# Tuning an antibody Fv against a fimbrial protein

The starting design was an antibody Fv set against a fimbrial protein from Enterobacter asburiae.

Target sequence: MHGASLEKDVNYTLNCANADESKTLVMRINGSGTTFDDKLLKTSIPELGIKIKADGIDYPVNTDLVMTTSSTKPALKALLVQQSGTHLPTGDFTAAATMTVDYQ

Starting Fv: VH: QVQLQESGPGLVKPSETLSVTCTVSGGSISDRSASWGWIRQPPGKGLEWIGSIILLKYTYYNPSLKSRVTISVDTSKNQFSLKLSSVTAADTAVYYCARRKHEYTNGVIILEGHGLDHWGQGTLVTVSS VL: DIQMTQSPSTLSASVGDSVTITCRASQSIYDYLAWYQQKPGKAPKLLIYKASTLQSGVPSRFSGSGSGTEFTLTISSLQPDDFATYYCQQYRFDRSTFGQGTKLEIK

Predicted complex (target, then binder):
């Protein structure tokens, strides 16, 4: 972590006003993976990916996360991950993903 | 230590419903870090995943079987069951139940998972007149 | 659906040999791959999960590698107990699939 990574919150809300408590929810963060580690979200810099964590557990892109309507919604964090053996110039980057949350 | 034991009918007639029950001991079917699955193996052939259940409610089924399969849980008996409707001779197999552990926190499971680390001994179900 | 193709279907080897079994996925499964050993009349036994993580109690002569679409199980210094059928399983998506199996026979 020292000097290499910063965690950022991924802010999101769930509206369960019409939710049936007997149902499960399936969350997925959809996006392109990096070429060096396809569990990481691709950025505009090929050597730079984004790791997502759900309540401190690694949460790969395109992976189902299952919970009930009574579960505390997970805290999502994003961390920058640099491809091993590379150096990044300073500058901006972009990334894109789609979050879906569906009933079972 | 978790142990799984299948019980089934042995023989089922064509067009009827095959039913197999898995009893869990040394652990709980309500373990939120686990999913519970059914796998079958026709004699002399390979393994086929049938379906799994997570958080007592969320079911995943093999698409080739989905229209005929139901997996259910009885928490009072610490059991989960498979029903397969409209059977034919092609459904003759050893039926296994198994457990998979998952990454889990605060009631949330990430379906990254581990392997199927506990299996029952299997029960043969033959579909015949 | 993701198809898993194992090769070879049958492998003959002697005690003391090292062998490699390959499993190919029709699309990327990251490292969500497990290997199982099955002896006649017995349930499968988990050897490796997450492509390369050795299950507790499994001898270190078993090793796994790979990610994405290509995976290998290597058994070094074969013992008599290792002659069995081996299956790979993908579990990345909500629909798991097994390879067709590789029978490892004594030469």
């Amino acid at each position: 972590m020292h000097g290499a990574s910063l965690e950022k919150d991924v802010n999101y809300t769930l509206n369960c006003a019409n939710a049936d408590e007997s149902k499960t929810l399936v969350m997925r963060i959809n996006g392109s993976g990096t070429t060096f580690d396809d569990k990481l979200l691709k950025t505009s810099i090929p050597e730079l990916g984004i790791k997502i964590k759900a309540d401190g557990i690694d949460y790969p892109v395109n992976t189902d996360l299952v919970m009930t309507t009574s579960s505390t919604k997970p805290a999502l964090k994003a961390l920058l991950v640099q491809q091993s053996g590379t150096h990044l110039p300073t500058g901006d980057f972009t990334a894109a993903a789609t979050m879906t949350v569906d009933y079972q | 230590q978790v142990q799984l034991q299948e019980s089934g009918p042995g023989l089922v007639k064509p067009s009827e419903t095959l039913s197999v029950t898995c009893t869990v001991s040394g652990g709980s079917i309500s373990d939120r870090s686990a999913s519970w699955g059914w796998i079958r193996q026709p004699p002399g052939k390979g393994l086929e995943w049938i379906g799994s259940i997570i958080l007592l409610k969320y079911t995943y089924y093999n698409p080739s079987l989905k229209s005929r399969v139901t997996i259910s849980v009885d928490t009072s008996k610490n059991q989960f069951s498979l029903k397969l409707s409209s059977v034919t001779a092609a459904d003759t197999a050893v039926y296994y139940c198994a457990r998979r552990k998952h990454e889990y926190t605060n009631g949330v499971i990430i379906l990254e998972g581990h392997g199927l680390d506990h299996w029952g001994q299997g029960t043969l179900v033959t579909v015949s007149s | 659906d993701i198809q898993m193709t194992q090769s070879p279907s049958t492998l003959s080897a002697s005690v003391g040999d090292s062998v490699t079994i390959t499993c190919r996925a029709s699309q990327s499964i990251y490292d969500y791959l497990a290997w199982y050993q099955q002896k006649p009349g017995k349930a499968p036994k988990l050897l490796i999960y997450k492509a390369s993580t050795l299950q507790s109690g499994v001898p270190s002569r078993f090793s796994g590698s790979g990610s994405g679409t290509e995976f290998t199980l290597t058994i070094s210094s074969l013992q008599p107990d290792d002659f069995a059928t081996y299956y790979c399983q993908q579990y990345r998506f909500d629909r798991s699939t097994f390879g067709q199996g590789t029978k490892l026979e004594i030469k």

Nothing was measured: every structure was predicted, and effects on binding were judged from the modeled interfaces. Residues marked HC (heavy chain) or LC (light chain) belong to the binder, and all others to the target. Numbering is sequential along each chain, not an antibody scheme.

CDR-H3 lay along a target strand, with HC I109 and HC L111 forming main-chain hydrogen bonds to V66 and D64. CDR-H2 covered the strand surface around target T24, V26 and V66, while CDR-L1 met the loop bearing D38 and K39. Each design was compared with the parent, meaning the best design up to that point.

## 1. HC Y58D and LC Y30D

HC Y58 rested on target T24, V26, V66 and Q104. LC Y30 lay against D38 and K39 and hydrogen-bonded to N62. Replacing both with aspartate produced weaker predicted binding, and the Fv could not be placed reliably. Lost aromatic surface or repulsion from target D38 may have contributed.

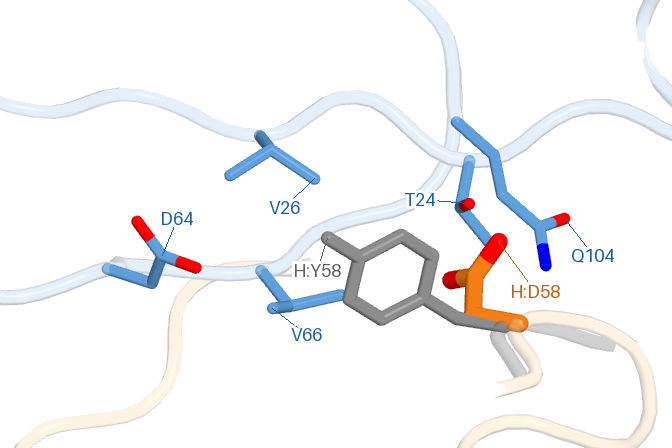
HC Y58D, with the variant laid onto the parent's pose, near target T24, V26, V66 and Q104 (old side chain gray, new one orange, target residues blue). These views use one predicted model apiece and draw its polar contacts as dashes; the text goes by what most predictions agree on, which may be fewer bonds.

## 2. HC Y58D and HC Y104F

The same mutation of HC Y58 was paired with one at HC Y104, which only grazed target I57. Modeling suggested that the pair loosened binding, again leaving the pose uncertain. HC Y58D was the likelier cause, since it removed a broad contact, but it was not isolated.

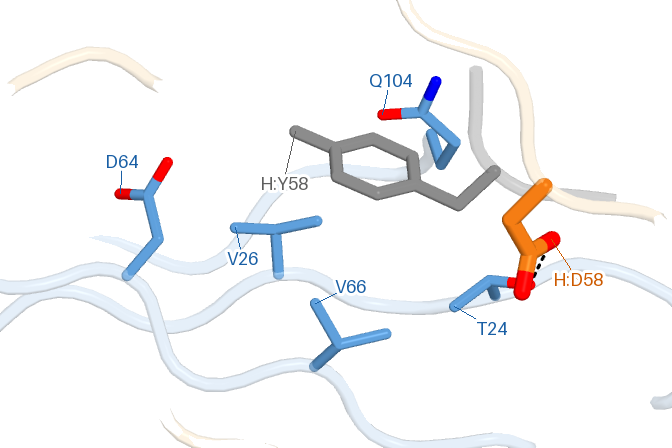
HC Y58D beside target T24, V26, V66 and Q104.

## 3. LC Y32Q and LC R92S

LC Y32 leaned on target K39, and LC R92 brushed N62. In silico, the variant's affinity declined relative to the parent, and no dependable pose emerged. An aromatic ring can cradle a lysine, so losing it may have hurt, as may losing the arginine's charge.

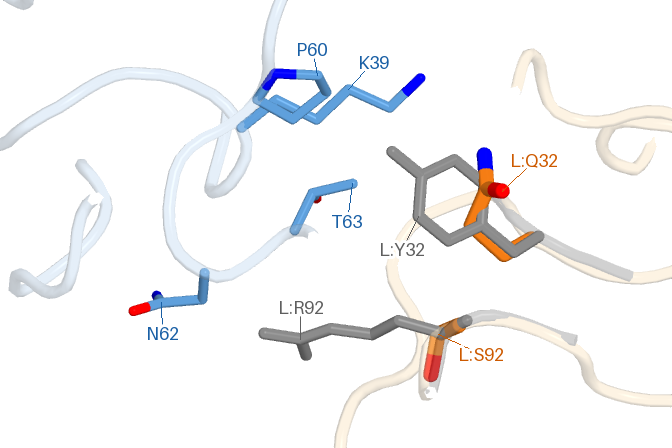
LC R92S and LC Y32Q, with the variant laid onto the parent's pose, near target K39, P60, N62 and T63.

## 4. HC I110M and LC D31Y

HC I110 sat on a hydrophobic patch of target I57, Y59 and L65, while LC D31 formed a salt bridge with K39. The computed ranking placed this design below the parent, with its position unresolved. Tyrosine could not supply the salt bridge, and the longer methionine may have fitted poorly.

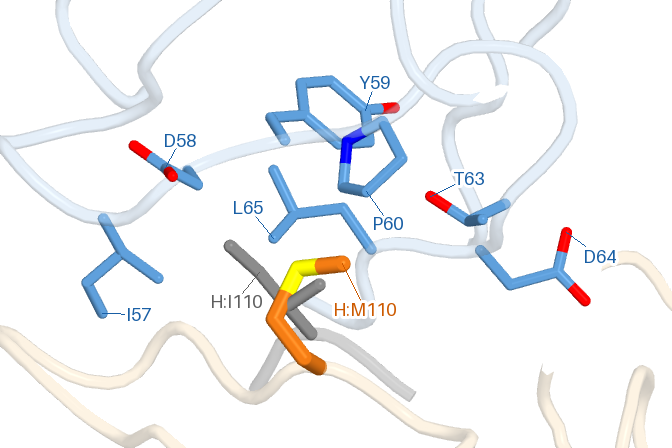
HC I110M among target I57, Y59 and L65.

## 5. HC I110T

Here only HC I110, over target I57, Y59 and L65, was changed. The threonine form was predicted to grip the target less tightly, and its placement was doubtful. A hydroxyl probably paid a cost for being buried against so nonpolar a patch.

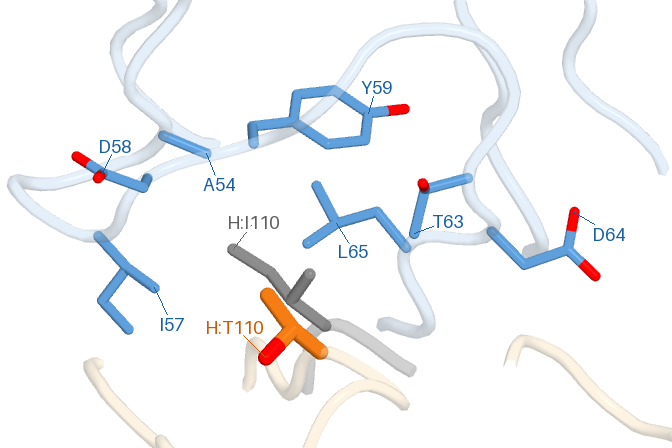
HC I110T among target I57, Y59 and L65.

## 6. HC L55N

HC L55 in CDR-H2 touched target V66. Incorporating asparagine was predicted to boost affinity, and this design became the parent. HC N55 hydrogen-bonded to target T24 and the backbone of T68, and also rested on T68. HC I109 reached T68 too, while HC E103 left I57. The amide apparently found polar partners that leucine could not use.

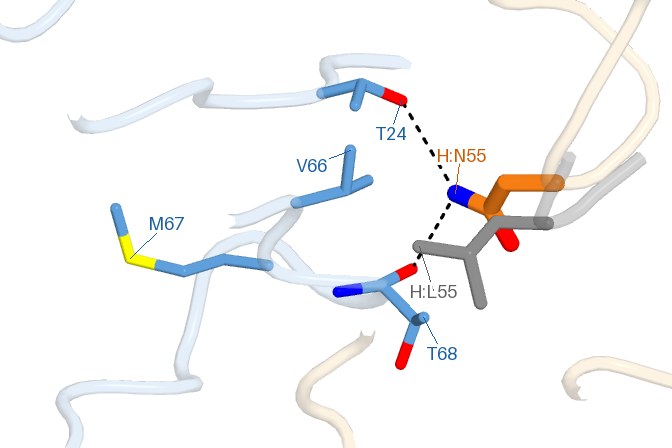
HC L55N near target T24, V66 and T68.

## 7. LC S28G and LC Y30F

LC S28 hydrogen-bonded to target D38. LC Y30 lay against D38 and K39, with hydrogen bonds to N62 and the backbones of D38 and V61. Removing both hydroxyls produced essentially unaltered predicted binding, and the parent was kept. The glycine scarcely reached D38, and the phenylalanine settled on D37 and K39. These hydrogen bonds seemed to add little, perhaps because water could replace them.

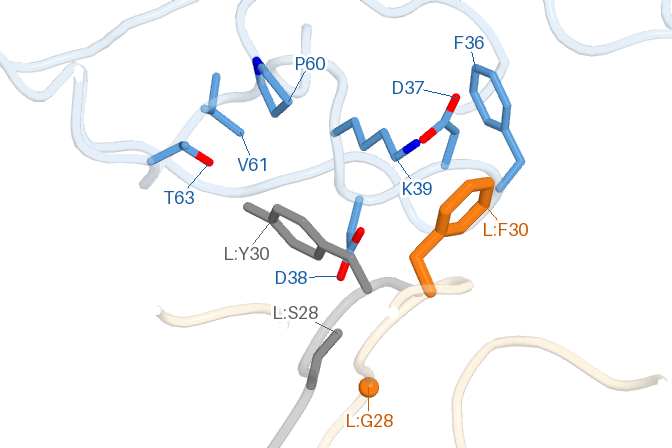
LC Y30F and LC S28G near target D37, D38, K39 and V61.

## 8. LC R92K

LC R92 in CDR-L3 made glancing contact with target V61 and N62. The modeled complex suggested that lysine left binding about the same, so the parent stayed. The lysine had no lasting partner, but it preserved the charge and there had been little contact to lose.

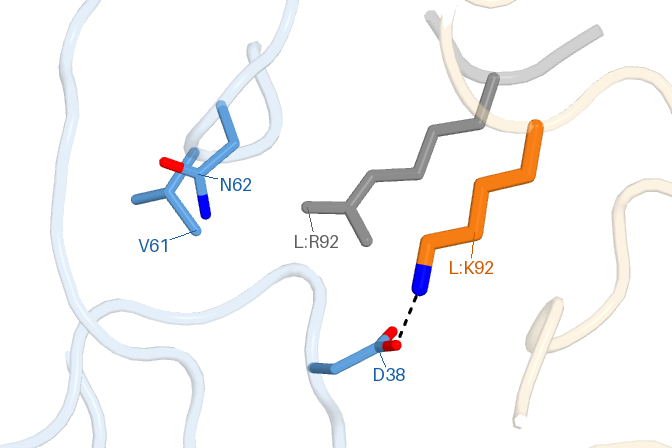
LC R92K near target D38, V61 and N62.

## 9. HC L111F and LC D31Y

HC L111 bonded main chain to main chain with target D64 and lay against D64 and V66. LC D31 paired with K39. In silico, the variant's affinity fell below the parent's. The phenylalanine kept the backbone bond and the V66 contact, but the tyrosine only skimmed P60 and T63. HC Y58 also slid from V26 and V66 to T68. The broken salt bridge, crowding by the new ring, or both could have been responsible.

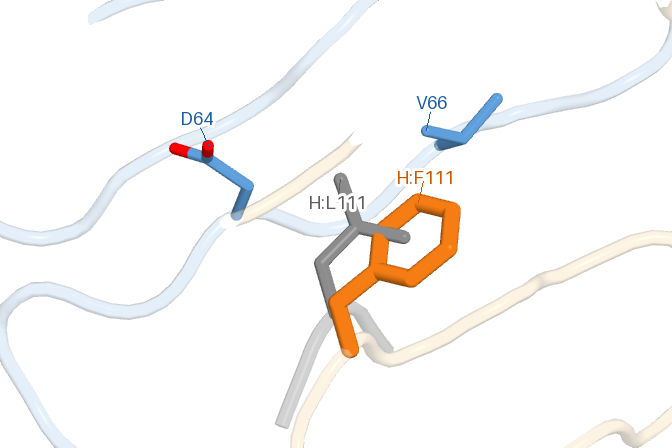
HC L111F beside target D64 and V66.

## 10. HC Y58D and LC S28R

HC Y58 covered target V26, V66 and Q104, and LC S28 hydrogen-bonded to D38. Computed scoring placed the double mutation below the parent. The pose shifted: the aspartate hardly met target T68 and T69, the arginine found no stable partner, and LC D31 lost its salt bridge to K39. The HC Y58 ring may have helped hold the Fv in register.

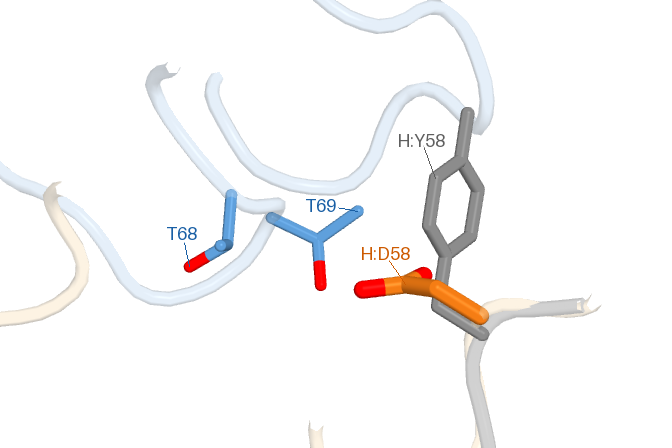
HC Y58D, with the old binder laid onto the new pose, near target T68 and T69.

## 11. HC K57R and HC V108I

HC K57 touched target S22 and hydrogen-bonded to the backbones of E21 and S22. HC V108 lay on L65 and P74. This form was predicted to grip the target more tightly, and both mutations were carried forward. The arginine retained the S22 bond and spread across S22, K23 and T24, while the isoleucine added contact with A54. Either could have helped by covering more surface.

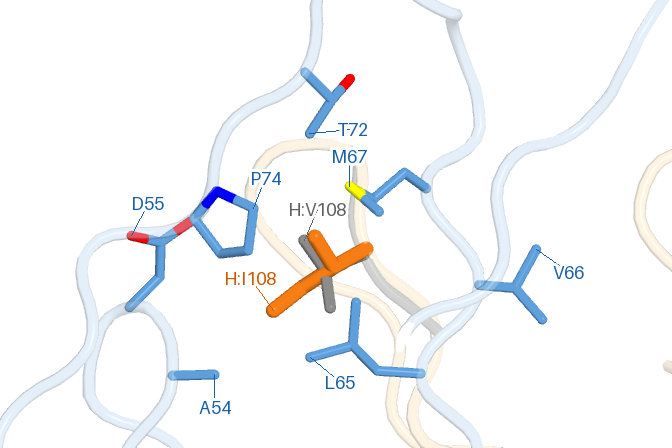
HC V108I near target A54, L65 and P74.

## 12. HC I109T

HC I109 made a main-chain bond to target V66, with its side chain against V66 and T68. Incorporating threonine was expected to raise affinity, making this the new parent. The backbone bond survived, though the side-chain contacts vanished and HC R32, HC N55 and HC R57 each lost a contact. However, HC G107 regained its backbone bond to target S71, and HC I108 reached M67. A smaller, still β-branched residue may have let the loop seat better.

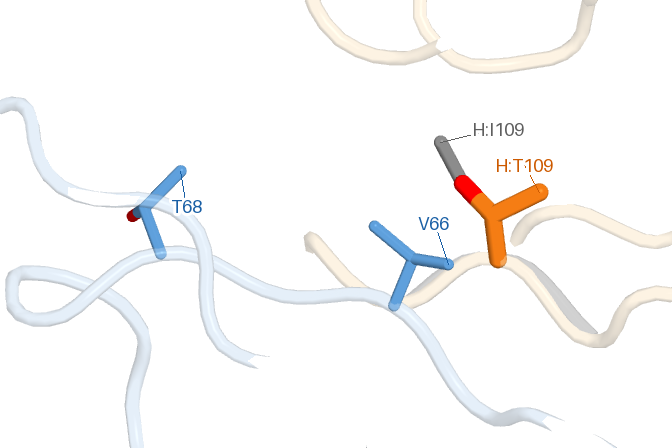
HC I109T beside target V66 and T68.

## 13. HC R32N

HC R32 in CDR-H1 lay at the fringe of the interface, just brushing target M67, T68 and S71. Asparagine produced much weaker predicted binding, with no trustworthy pose. Such light contacts did not explain so large a drop; the arginine may have supported neighboring loops.

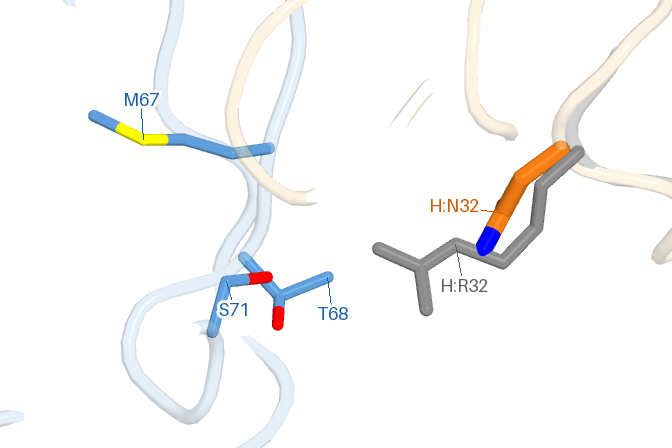
HC R32N, with the variant laid onto the parent's pose, near target M67, T68 and S71.

## 14. LC R92M

In this parent, LC R92 hydrogen-bonded to target T63 and the backbone of V61. The modeled complex suggested that methionine loosened binding. It made no persistent contact, and HC N55 lost its bond to T24, although HC T59 and LC Y30 gained hydrogen bonds. Since lysine had been tolerated, positive charge near the target's acidic loops may have mattered more than any particular bond.

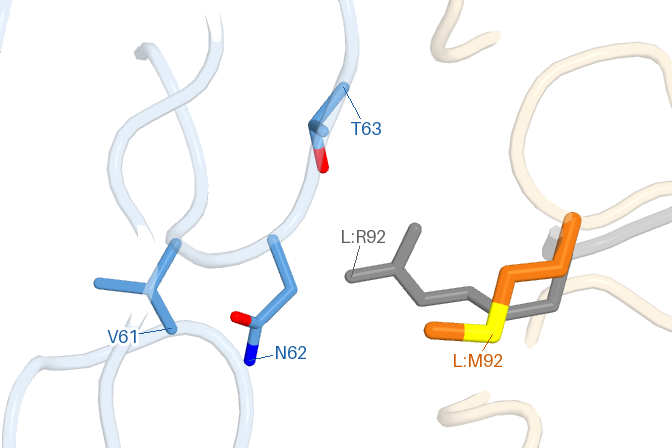
LC R92M near target V61, N62 and T63.

## 15. HC I110V and LC Y30S

HC I110 occupied the patch of target I57, Y59 and L65, and LC Y30 lay against D38 and K39. In silico, the variant's affinity improved over the parent, and both mutations were retained. Valine reached the same patch, serine hydrogen-bonded to D38 while still touching K39, and LC F93 came against N62. Neither mutation could be credited alone. Because valine and threonine are similar in size, the earlier result with HC I110T probably reflected polarity.

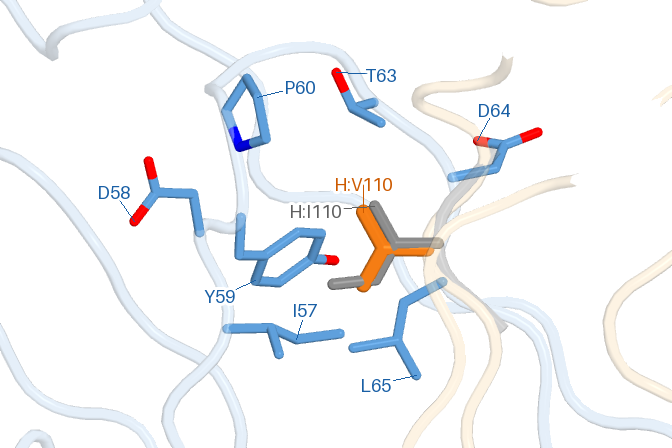
HC I110V among target I57, Y59 and L65.

## 16. HC S33A and HC E112D

HC S33 had no regular target contact, whereas HC E112 formed a salt bridge with target K39 and rested on P60. The computed ranking put this design level with the parent, which was kept. The alanine stayed clear of the target. The shorter aspartate held P60 but lost the bridge, and LC K50 now lay near the like-charged K39. LC D31 may have been partner enough for that lysine.

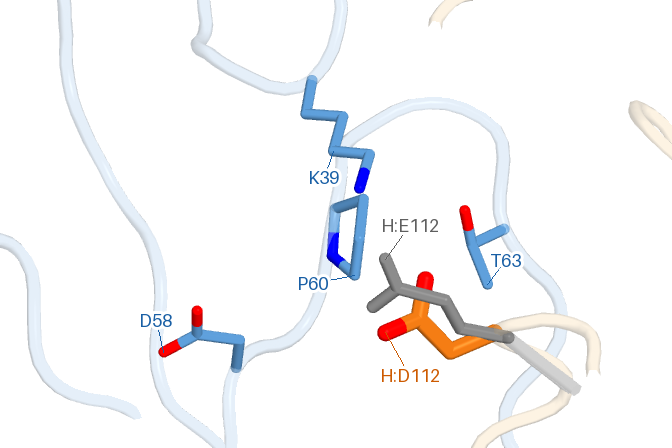
HC E112D near target K39 and P60.

## 17. HC T105I and HC I108M

HC T105 touched target I57, and HC I108 nestled among A54, D55, L65, M67 and P74. This form was predicted to grip less tightly than the parent. The new isoleucine still met I57, but the methionine missed M67. HC G107 lost its bond to S71 and HC V110 left Y59, despite a new salt bridge from LC D94 to target R28. One or both mutations probably unsettled the tip of CDR-H3.

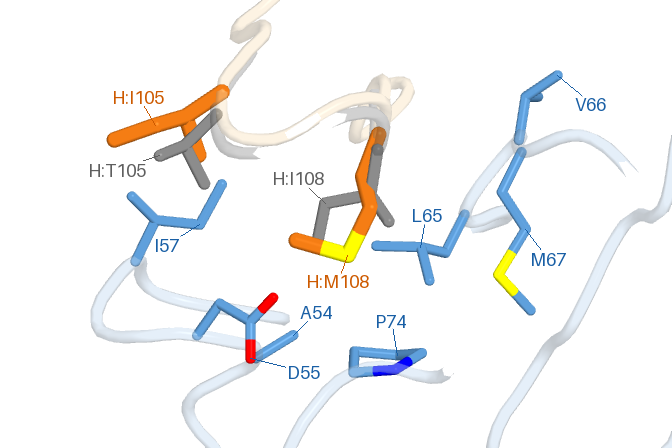
HC I108M and HC T105I near target A54, I57, L65, M67 and P74.

## The best design

Design 15 was the best overall, with a confidently modeled interface and far stronger predicted binding than the start. It carried HC L55N, HC K57R, HC V108I, HC I109T, HC I110V and LC Y30S.

Its sequence: VH: QVQLQESGPGLVKPSETLSVTCTVSGGSISDRSASWGWIRQPPGKGLEWIGSIINLRYTYYNPSLKSRVTISVDTSKNQFSLKLSSVTAADTAVYYCARRKHEYTNGITVLEGHGLDHWGQGTLVTVSS VL: DIQMTQSPSTLSASVGDSVTITCRASQSISDYLAWYQQKPGKAPKLLIYKASTLQSGVPSRFSGSGSGTEFTLTISSLQPDDFATYYCQQYRFDRSTFGQGTKLEIK

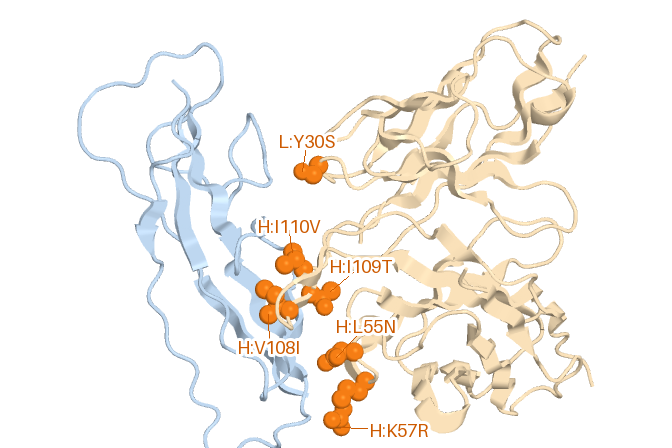
The whole final complex, with the target pale blue, the binder pale orange and the side chains that differ from the start as orange spheres.

## What the target wants from a binder

The predictions favored a CDR-H3 whose main chain paired with target D64 and V66, with threonine at HC 109 and leucine at HC 111. Branched hydrophobic side chains suited the neighboring patches: isoleucine at HC 108 against target A54, L65, M67 and P74, and valine at HC 110 against I57, Y59 and L65.

In CDR-H2, the models favored an amide at HC 55 to bond with target T24, and tyrosine at HC 58 across V26 and Q104. At the target's D38 and K39 loop, the preferred design offered serine at LC 30, aspartate at LC 31 and an aromatic ring at LC 32. Arginine at HC 32 and a positive charge at LC 92 also appeared worth keeping.

The clearest changes to avoid were asparagine at HC 32, threonine at HC 110 and methionine at LC 92, each of which lowered predicted affinity by itself. HC Y58D, LC D31Y and methionine at HC 108 or HC 110 also appeared only in designs predicted to bind less well, though always alongside another mutation.